Scientist: Let's start with the sequences, then the site.
Target, a DUF2384 domain-containing protein from a Gammaproteobacteria bacterium: MSANLMQVLGGRQVFGARAHRVDLLAEIERGLPIKAYERVAHTLALSPDEEDRLLQVSLRTRARWKRRSRLDPAVSDRVARLARILALAEEVLEDRSHAVGWLREPSESLGGRRPLEVLATDAGAEKVSNLLYQMEYGLYA
Starting binder, a 66-residue minibinder: SLTEGQRDALRAVRAELDESRPEDALRAAEDLVRRYGDSPDSQAIVRAAREIRYVAMVRIRRIEAQ

Folding the sequences together gives this model.
């Protein structure tokens, strides 16, 4: 897990002064702060339907969070998946607006689906990661 | 699917990348997206042009970093 992942999850605004000491693997296993979820969903402009499909978070689930500060581990894993891909896209495109735009625009390499649409699974995330790496290295023709 | 003319247009834009002119490729790809973006029957060329646009942006940044 890289410093870019920490920043996508909200950095100091979410983790406070301890952000530089956070073991993100342990944090994900225990449950990310709900503020990290909110940061990722806002940055990606996720609709309620997308939150349900990609993260399995319904409006009822969110209502239950009124008494909590942390996500359950399964939701944390799914949030971390999206955050990792966003961090990689930001690194490759060197611009947050372009990274979000790329994730939300139909891709010929995905048969017209948007990269964001396939991030509900690890297999989809791997394919999106591979597309970003192909873009970064600029294949020799 | 792409028409023959659309395929030729994409080939020309892709050739700009192959000849190390990513700024020209970026502009040409943006022109294709603008030209065909409202045509329901031409979304394949729009998707391909968008991909070329992103590749061109990455290459421009790589050149600037050198």
């Amino acid at each position: 897990m890289s410093a870019n992942l920490m920043q996508v999850l909200g950095g100091r605004q979410v983790f406070g002064a301890r952000a530089h000491r956070v073991d993100l693997l342990a944090e994900i296993e225990r449950g990310l702060p709900i503020k990290a979820y909110e940061r990722v969903a806002h940055t990606l402009a996720l609709s309620p339907d997308e939150e349900d499909r990609l993260l399995q978070v319904s409006l009822r689930t969110r209502a239950r969070w009124k008494r909590r500060s942390r996500l359950d581990p399964a939701v944390s894993d799914r949030v971390a998946r999206l955050a990792r891909i966003l961090a990689l896209a930001e690194e490759v495109l060197e611009d947050r607006s372009h990274a979000v735009g790329w994730l939300r625009e139909p891709s010929e390499s995905l048969g017209g689906r948007r990269p964001l649409e396939v991030l509900a699974t690890d297999a989809g995330a791997e394919k999106v990661s591979n597309l970003l790496y192909q873009m970064e290295y600029g294949l020799y023709a | 699917s792409l028409t023959e003319g659309q395929r030729d247009a994409l080939r020309a834009v892709r050739a700009e990348l192959d000849e190390s002119r990513p700024e020209d490729a970026l502009r040409a790809a943006e022109d294709l997206v603008r030209r065909y973006g409202d045509s329901p029957d031409s979304q394949a060329i729009v998707r391909a042009a968008r991909e070329i646009r992103y590749v061109a942006m990455v290459r421009i940044r790589r050149i600037e970093a050198q």
Where on the target does the binder sit?

Colleague: On a surface that mixes greasy and acidic residues. Helices supply the target's Val92, Leu93, His98, Gly101, Trp102, Met135 and Glu136. Loops add Glu94, Asp95, the stretch from Glu105 to Glu108, Gly112, and the tail from Gly138 to Ala141. Every structure and binding outcome here is computed, not measured, and may be wrong. The starting design itself has no pose the model trusts, so it is the incumbent without a reliable contact map.

Scientist: The first variant is V58Y, on the binder's helix 3. What does Val58 touch?

Colleague: Nothing that can be stated, given that uncertain pose. The variant is less likely to bind, by the model, so the starting design stays the incumbent. Tyr58 has no reliable placement either, so the contacts can't explain the drop.

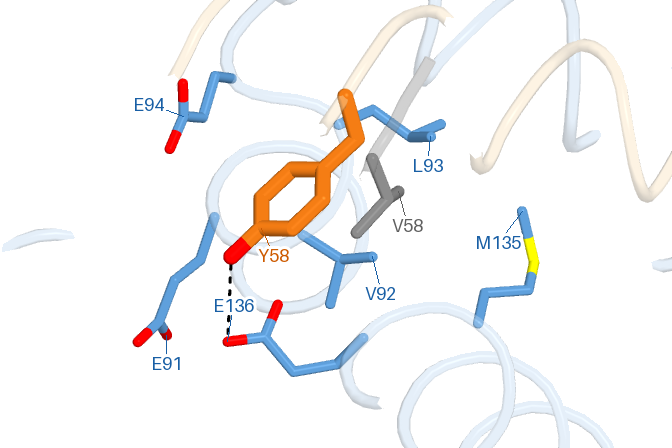
V58Y in close-up, with the old side chain gray, the new one orange and target residues including Leu93, Glu94 and Glu136 blue. These views use one predicted model apiece and draw its polar contacts as dashes; the text goes by what most predictions agree on, which may be fewer bonds.

Scientist: Next is R14Q, on helix 1. Arg14's contacts are equally unknown. How does the replacement fare?

Colleague: It is predicted to boost binding by a large margin, and becomes the incumbent. A trusted pose now appears, in which Gln14 rests against the target's Gly138 and Tyr140 and hydrogen-bonds to the backbone of Leu139. Probably a shorter, uncharged but still polar side chain suits this tail better than arginine does.

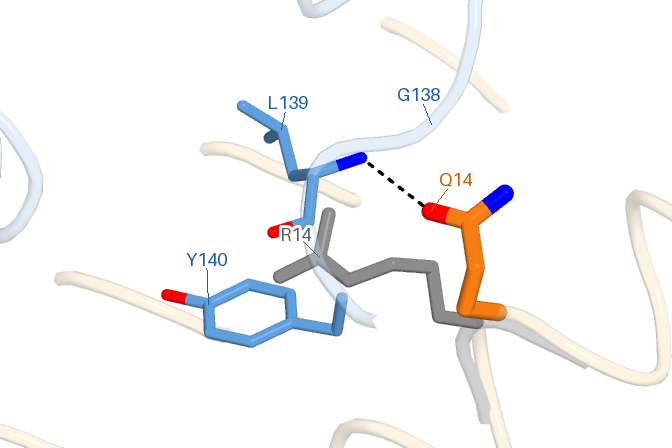
R14Q with the old binder laid onto the new pose, near target residues Gly138, Leu139 and Tyr140.

Scientist: Now three replacements together: R11Q+E51M+R62I. Arg11, on helix 1, lies against the target's Tyr140 and Ala141 and hydrogen-bonds to the backbone of Ala141. On helix 3, Glu51 hydrogen-bonds to Trp102, Ser107 and Ser109 and also packs against Ser107, while Arg62 covers Glu94 and forms salt bridges with Glu94 and Glu136. What happens?

Colleague: A large predicted loss; the incumbent stays. The model no longer offers a trustworthy pose, so no new contacts can be described. Both helix 3 replacements remove charge, and losing Arg62's pairing with two acids is a plausible cause, but the bundle can't show which change matters most.

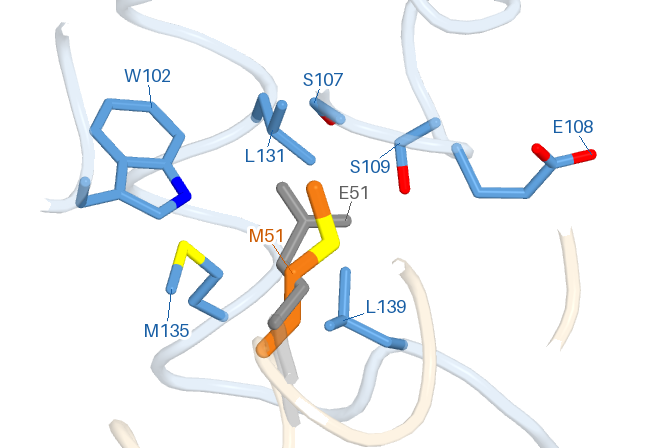
E51M from this variant laid onto the earlier design's pose, near target residues Trp102, Ser107 and Ser109.

Scientist: Another trio, all on helix 3: R47Y+A48G+E51D. Arg47 packs on the target's Pro106, Glu108 and Gly112, with a salt bridge to Glu108. Ala48 also leans on Glu108, and Glu51 has the contacts just described. Does the variant gain anything?

Colleague: Yes, the modelled interface improves, and all three replacements are carried forward. Tyr47 gives up the salt bridge but keeps the packing and adds Ser107. Gly48 makes only marginal contact. Asp51 keeps its hydrogen bonds to Trp102 and Ser107, loses the one to Ser109, and now meets Met135 and Leu139. Tyr47's broad aromatic face may help beside Pro106, though the trio doesn't say who earns the gain.

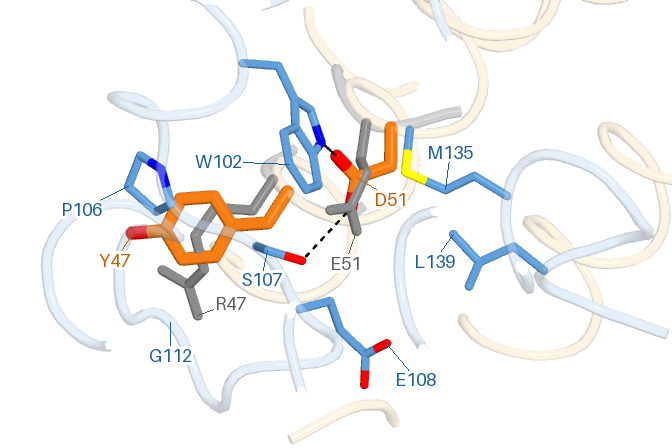
R47Y and E51D in close-up, near target residues Pro106, Ser107, Glu108 and Trp102.

Scientist: R59Y comes next, on helix 3. Arg59 hydrogen-bonds to the backbone of the target's Glu136. Can tyrosine stand in?

Colleague: Apparently not: the variant is predicted to diminish binding, and the incumbent stays. Tyr59 has no lasting contact with the target, although the binder's Arg61 newly packs on Asp95. The lost hydrogen bond may contribute, as may the bulk of an aromatic ring with nothing to rest on.

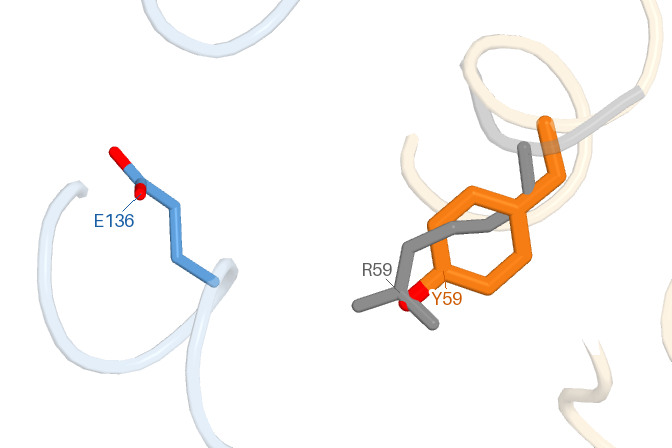
R59Y in close-up, beside the target's Glu136.

Scientist: L10M, on helix 1. Leu10 packs on the target's Tyr140. Does methionine change much?

Colleague: Predicted binding is essentially unchanged, and the incumbent stays. Met10 still covers Tyr140, as expected of another flexible, greasy side chain. Around it, Gln14 gains a hydrogen bond to the backbone of Tyr140 and Arg62 gains a salt bridge to Glu136, while Arg11 loses Tyr140 and Asp51 loses Met135 and Leu139.

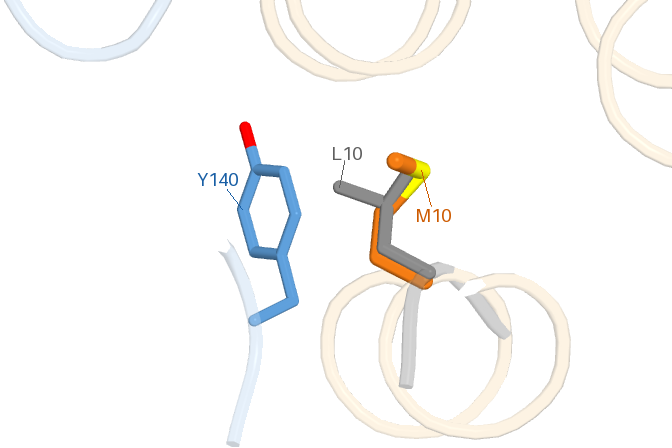
L10M in close-up, against the target's Tyr140.

Scientist: Back to position 59 with R59S. The hydrogen bond to Glu136's backbone is again at stake. What does a small residue do?

Colleague: Very little; by the model, the variant is about as likely to bind as the incumbent, which stays. Ser59 makes no steady contact with the target. So the arginine's hydrogen bond seems to be worth little alone, and tyrosine's poorer showing here more likely reflects its size.

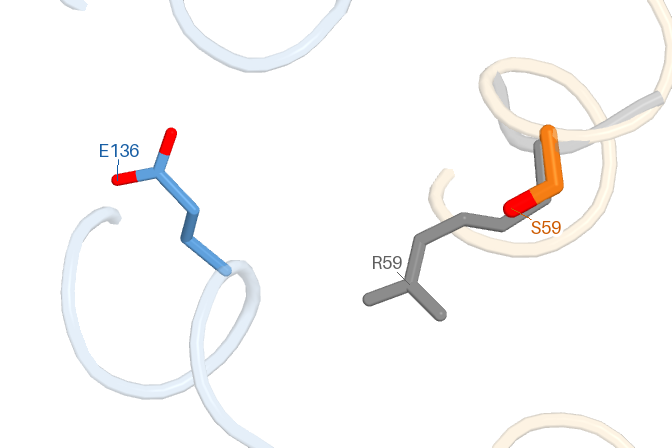
R59S in close-up, beside the target's Glu136.

Scientist: L2F, in the loop before helix 1. Leu2 packs on the target's Glu108. Does a larger, aromatic side chain help?

Colleague: The modelled interface deteriorates badly, so the incumbent stays. Phe2 keeps Glu108 and even adds Tyr140, while Arg59 loses its hydrogen bond to Glu136's backbone. Since R59S loses that same bond at almost no cost, these contacts don't account for so large a drop.

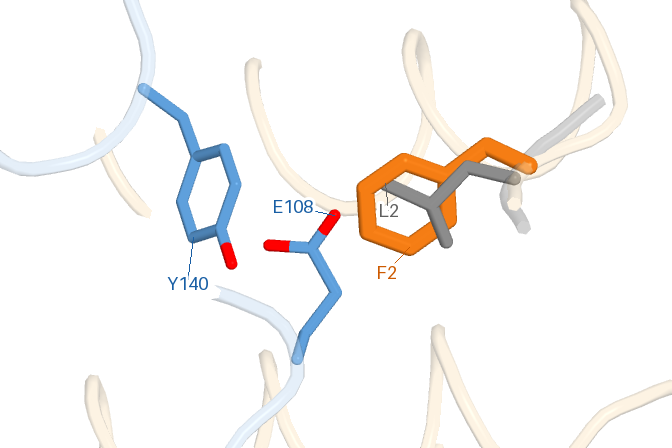
L2F in close-up, near target residues Glu108 and Tyr140.

Scientist: I52L, on helix 3. Ile52 packs on the target's Tyr140. What does moving the branch along the side chain do?

Colleague: It brings a predicted gain, and Leu52 joins the incumbent. The new side chain reaches both Leu139 and Tyr140. Gln14 also gains a hydrogen bond to Tyr140's backbone and Arg62 a salt bridge to Glu136, while Asp51 lets go of Met135 and Leu139. Leucine's shape probably fits this greasy patch better.

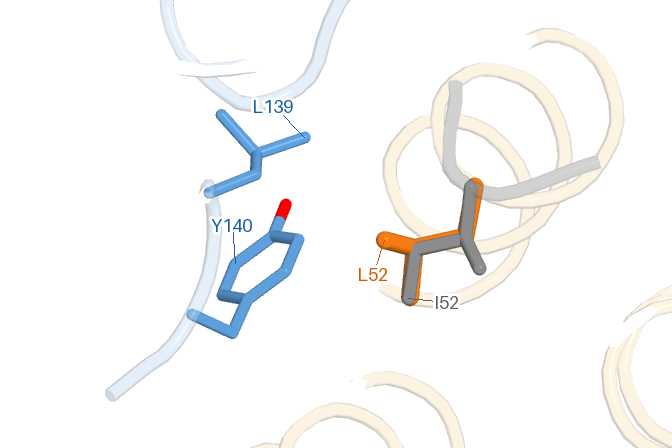
I52L in close-up, against target residues Leu139 and Tyr140.

Scientist: R11Y, on helix 1. Arg11 packs on the target's Tyr140 and Ala141 and hydrogen-bonds to Ala141's backbone. Does the variant miss the arginine?

Colleague: Hardly. There is no real change in predicted binding, and the incumbent stays. Tyr11 keeps both packing contacts but not the hydrogen bond. An aromatic ring lying against Tyr140 may make up for what is lost.

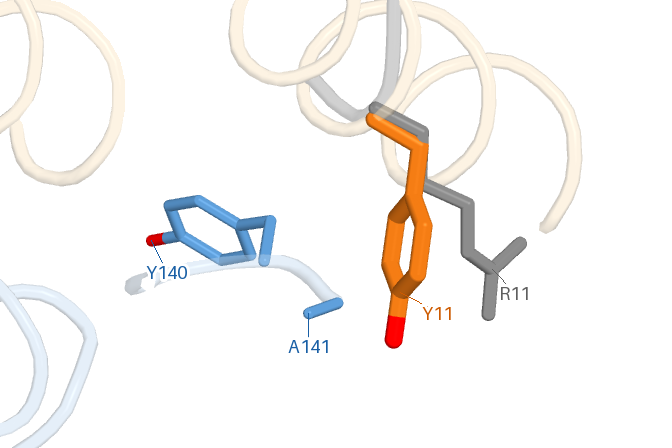
R11Y in close-up, near target residues Tyr140 and Ala141.

Scientist: Y47R puts the original arginine back on helix 3. Tyr47 packs on the target's Pro106, Ser107, Glu108 and Gly112. Is the charge worth having again?

Colleague: Not according to the model, which finds the variant less likely to bind; the incumbent stays. Arg47 retains all of that packing and recovers the salt bridge to Glu108, and Asp51 regains Leu139. With position 47 isolated, tyrosine comes out ahead, so its aromatic character seems to count for more here than the charge pair.

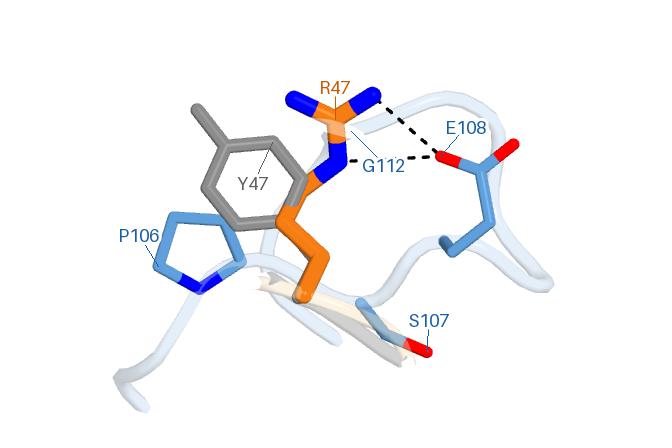
Y47R in close-up, near target residues Pro106, Ser107, Glu108 and Gly112.

Scientist: L10N, on helix 1. Leu10 still packs on the target's Tyr140. How does a polar residue of similar size do?

Colleague: Binding is predicted to fall sharply, and the incumbent stays. Asn10 has no steady contact with the target, and Arg11 loses its hold on both Tyr140 and Ala141. Asp51 picks up Ser107 and hydrogen bonds to the backbones of Glu108 and Ser109, which doesn't rescue the variant. Most likely, a polar amide is a poor partner for Tyr140's ring at this spot.

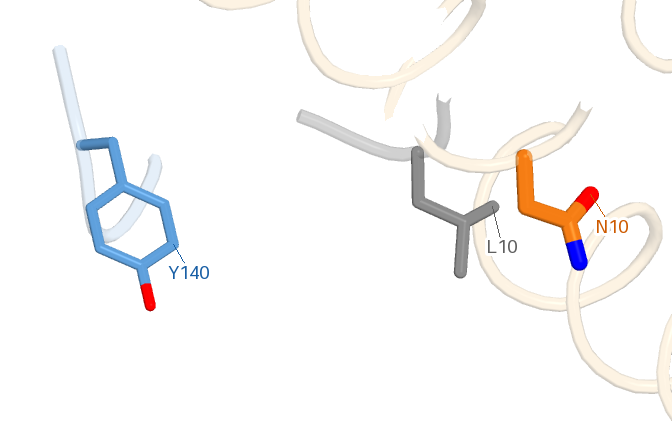
L10N in close-up, beside the target's Tyr140.

Scientist: R62D, near the end of helix 3. Arg62 packs on the target's Glu94 and forms salt bridges with Glu94 and Glu136. What does reversing its charge do?

Colleague: It costs a great deal: a large predicted loss, with no pose the model trusts. The incumbent stays. New contacts can't be read, but an aspartate facing two glutamates should be repelled where the arginine is attracted.

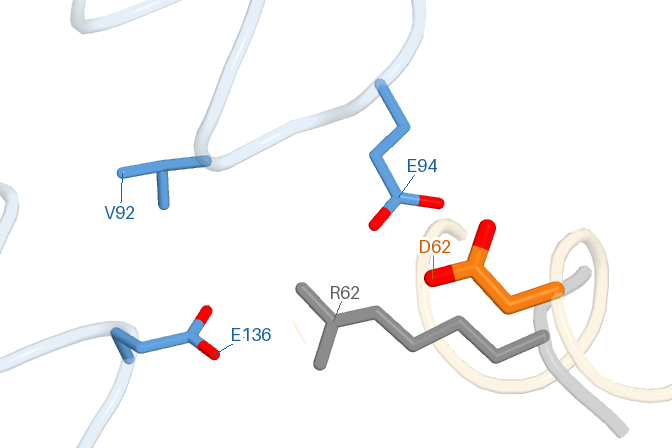
R62D laid onto the earlier design's pose, near target residues Glu94 and Glu136.

Scientist: L52D, on helix 3. Leu52 packs on the target's Leu139 and Tyr140. Can an acid sit there?

Colleague: The model says it is far less likely to bind, and the incumbent stays. Asp52 finds no steady contact. Leu2 loses Glu108, and Leu10 and Arg11 both lose Tyr140, while Arg53 gains a salt bridge to Glu105. A charged group is probably a bad match for the greasy patch that leucine covers.

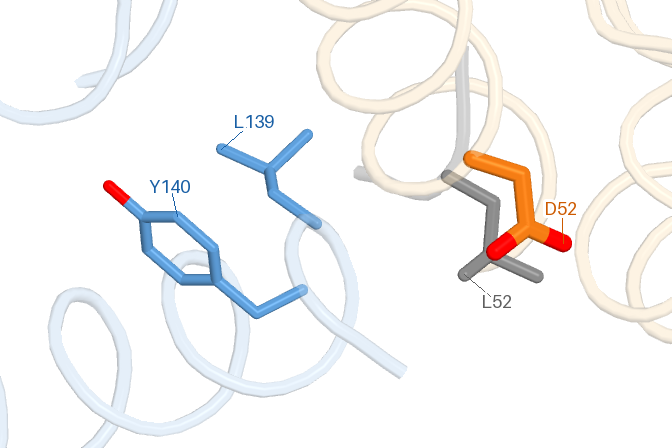
L52D in close-up, beside target residues Leu139 and Tyr140.

Scientist: Three replacements again: R11V+Y54K+R62A. Arg11 and Arg62 have the contacts already described. Tyr54, on helix 3, packs on the target's Leu93, His98, Trp102 and Glu105, and hydrogen-bonds to Glu105 and to Trp102's backbone. How does this one come out?

Colleague: Much worse, in the model's estimate; the incumbent stays. Val11 keeps Tyr140 and Ala141. Lys54 keeps Trp102 and gains a salt bridge to Glu105, but loses Leu93 and His98. Ala62 has no steady contact, and Met57 loses His98. Lost aromatic packing at 54 and lost charge pairing at 62 could both hurt, and the bundle can't divide the blame.

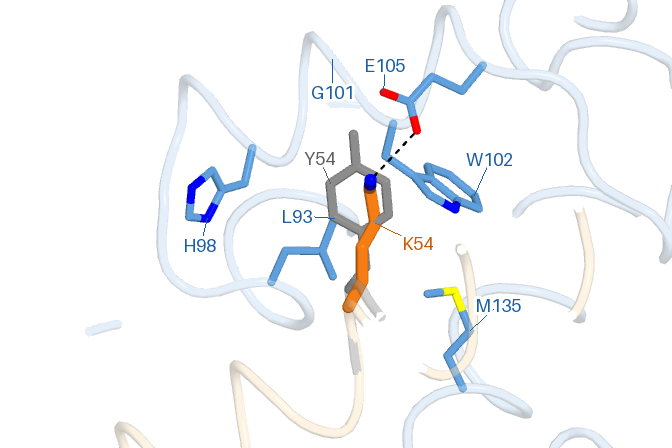
Y54K from this variant in close-up, near target residues Leu93, His98, Trp102 and Glu105.

Scientist: A44H, at the start of helix 3. Ala44 only grazes the target's Glu108. Does a larger side chain find something to hold?

Colleague: It does, but predicted binding stays level, and so does the incumbent. His44 packs on Gly111. One contact at the margin of the interface seems to add little.

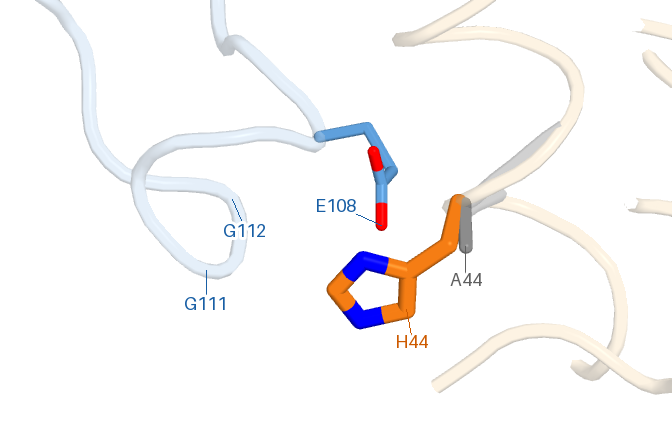
A44H in close-up, near target residues Glu108, Gly111 and Gly112.

Scientist: L2Y+R7V+R50M. Leu2 packs on the target's Glu108. Arg7, on helix 1, brushes Glu108 and Tyr140, and Arg50, on helix 3, brushes Glu105 and Pro106. What does the trio do?

Colleague: It is predicted to diminish binding, so the incumbent stays. Tyr2 packs on Glu108 and adds a hydrogen bond to it, Val7 touches nothing steadily, and Met50 packs on Glu105. Removing two positive charges near acidic residues may outweigh those gains, but no single replacement can be blamed.

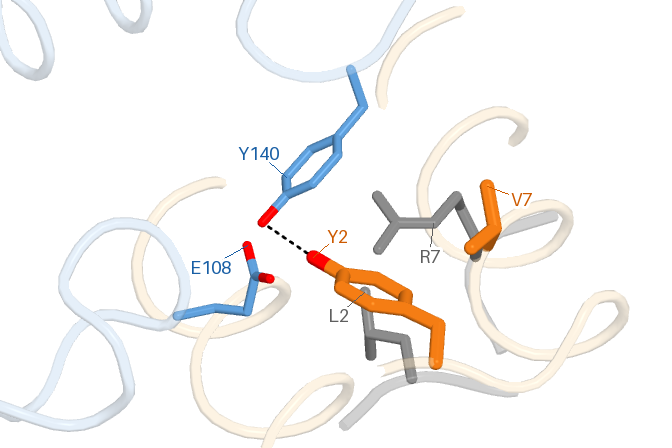
L2Y and R7V in close-up, near target residues Glu108 and Tyr140.

Scientist: L10I, on helix 1, where Leu10 packs on the target's Tyr140. Is isoleucine close enough?

Colleague: Not quite: there is a predicted loss, and the incumbent stays. Ile10 still packs on Tyr140, but Arg11 no longer does. Greasiness is preserved, so the likelier issue is shape, with isoleucine branching closer to the helix than leucine or methionine.

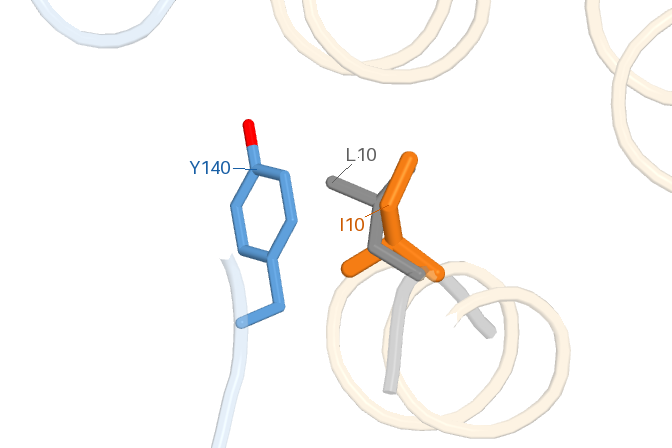
L10I in close-up, against the target's Tyr140.

Scientist: R11L, on helix 1. Arg11 packs on the target's Tyr140 and Ala141 and hydrogen-bonds to Ala141's backbone. Does leucine serve?

Colleague: Less well; the variant is predicted to bind more weakly, and the incumbent stays. Leu11 keeps both packing contacts and loses the hydrogen bond. Tyr11 loses it too without a penalty, so the bond alone can't be the reason. Perhaps leucine lacks anything, such as an aromatic ring, to compensate.

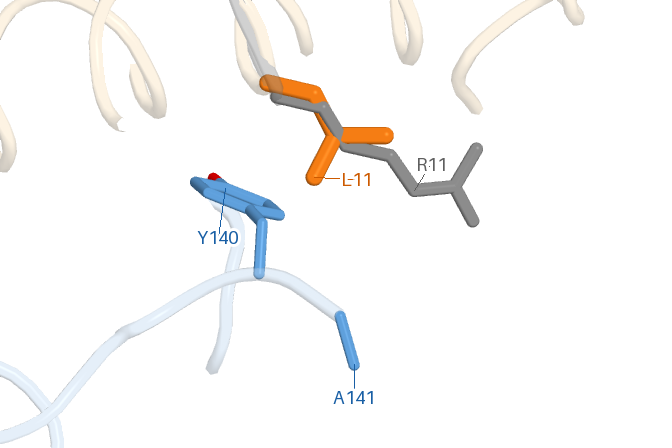
R11L in close-up, near target residues Tyr140 and Ala141.

Scientist: So which design ends up as the overall best?

Colleague: The one carrying R14Q, R47Y, A48G, E51D and I52L, predicted to be far better than the start and with a confident modelled interface.
Final design: SLTEGQRDALRAVQAELDESRPEDALRAAEDLVRRYGDSPDSQAIVYGARDLRYVAMVRIRRIEAQ

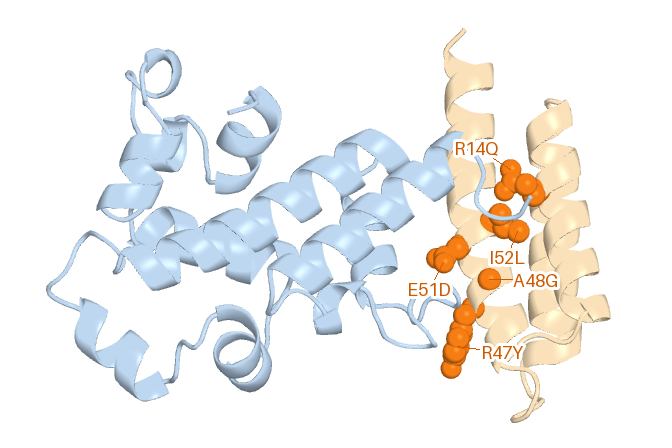
The whole final complex, with the target pale blue, the binder pale orange and the side chains that differ from the start as orange spheres.

Scientist: What does this target want from a binder?

Colleague: The predictions favor a greasy core against the target's tail. Position 10 wants an unbranched-near-the-helix side chain, leucine or methionine; isoleucine does worse and asparagine far worse. Position 52 prefers leucine to isoleucine, and aspartate is strongly disfavored. Beside them, glutamine at 14 is favored over arginine, and 11 accepts arginine or tyrosine better than leucine.

At 47, tyrosine is favored over arginine against Pro106 and its neighbors. At 62, keep a positive charge facing Glu94 and Glu136, and avoid an acid. Tyrosine at 54 has rich contacts, but its only replacement is tested in a bundle, so its importance is likely, not shown. The same doubt covers glycine at 48 and aspartate at 51.

Avoid phenylalanine at 2, though the contacts don't say why, and tyrosine at 59, where serine is tolerated. Position 44 looks permissive. The broader lesson is that an added contact doesn't guarantee a predicted gain: the side chain has to suit its surroundings.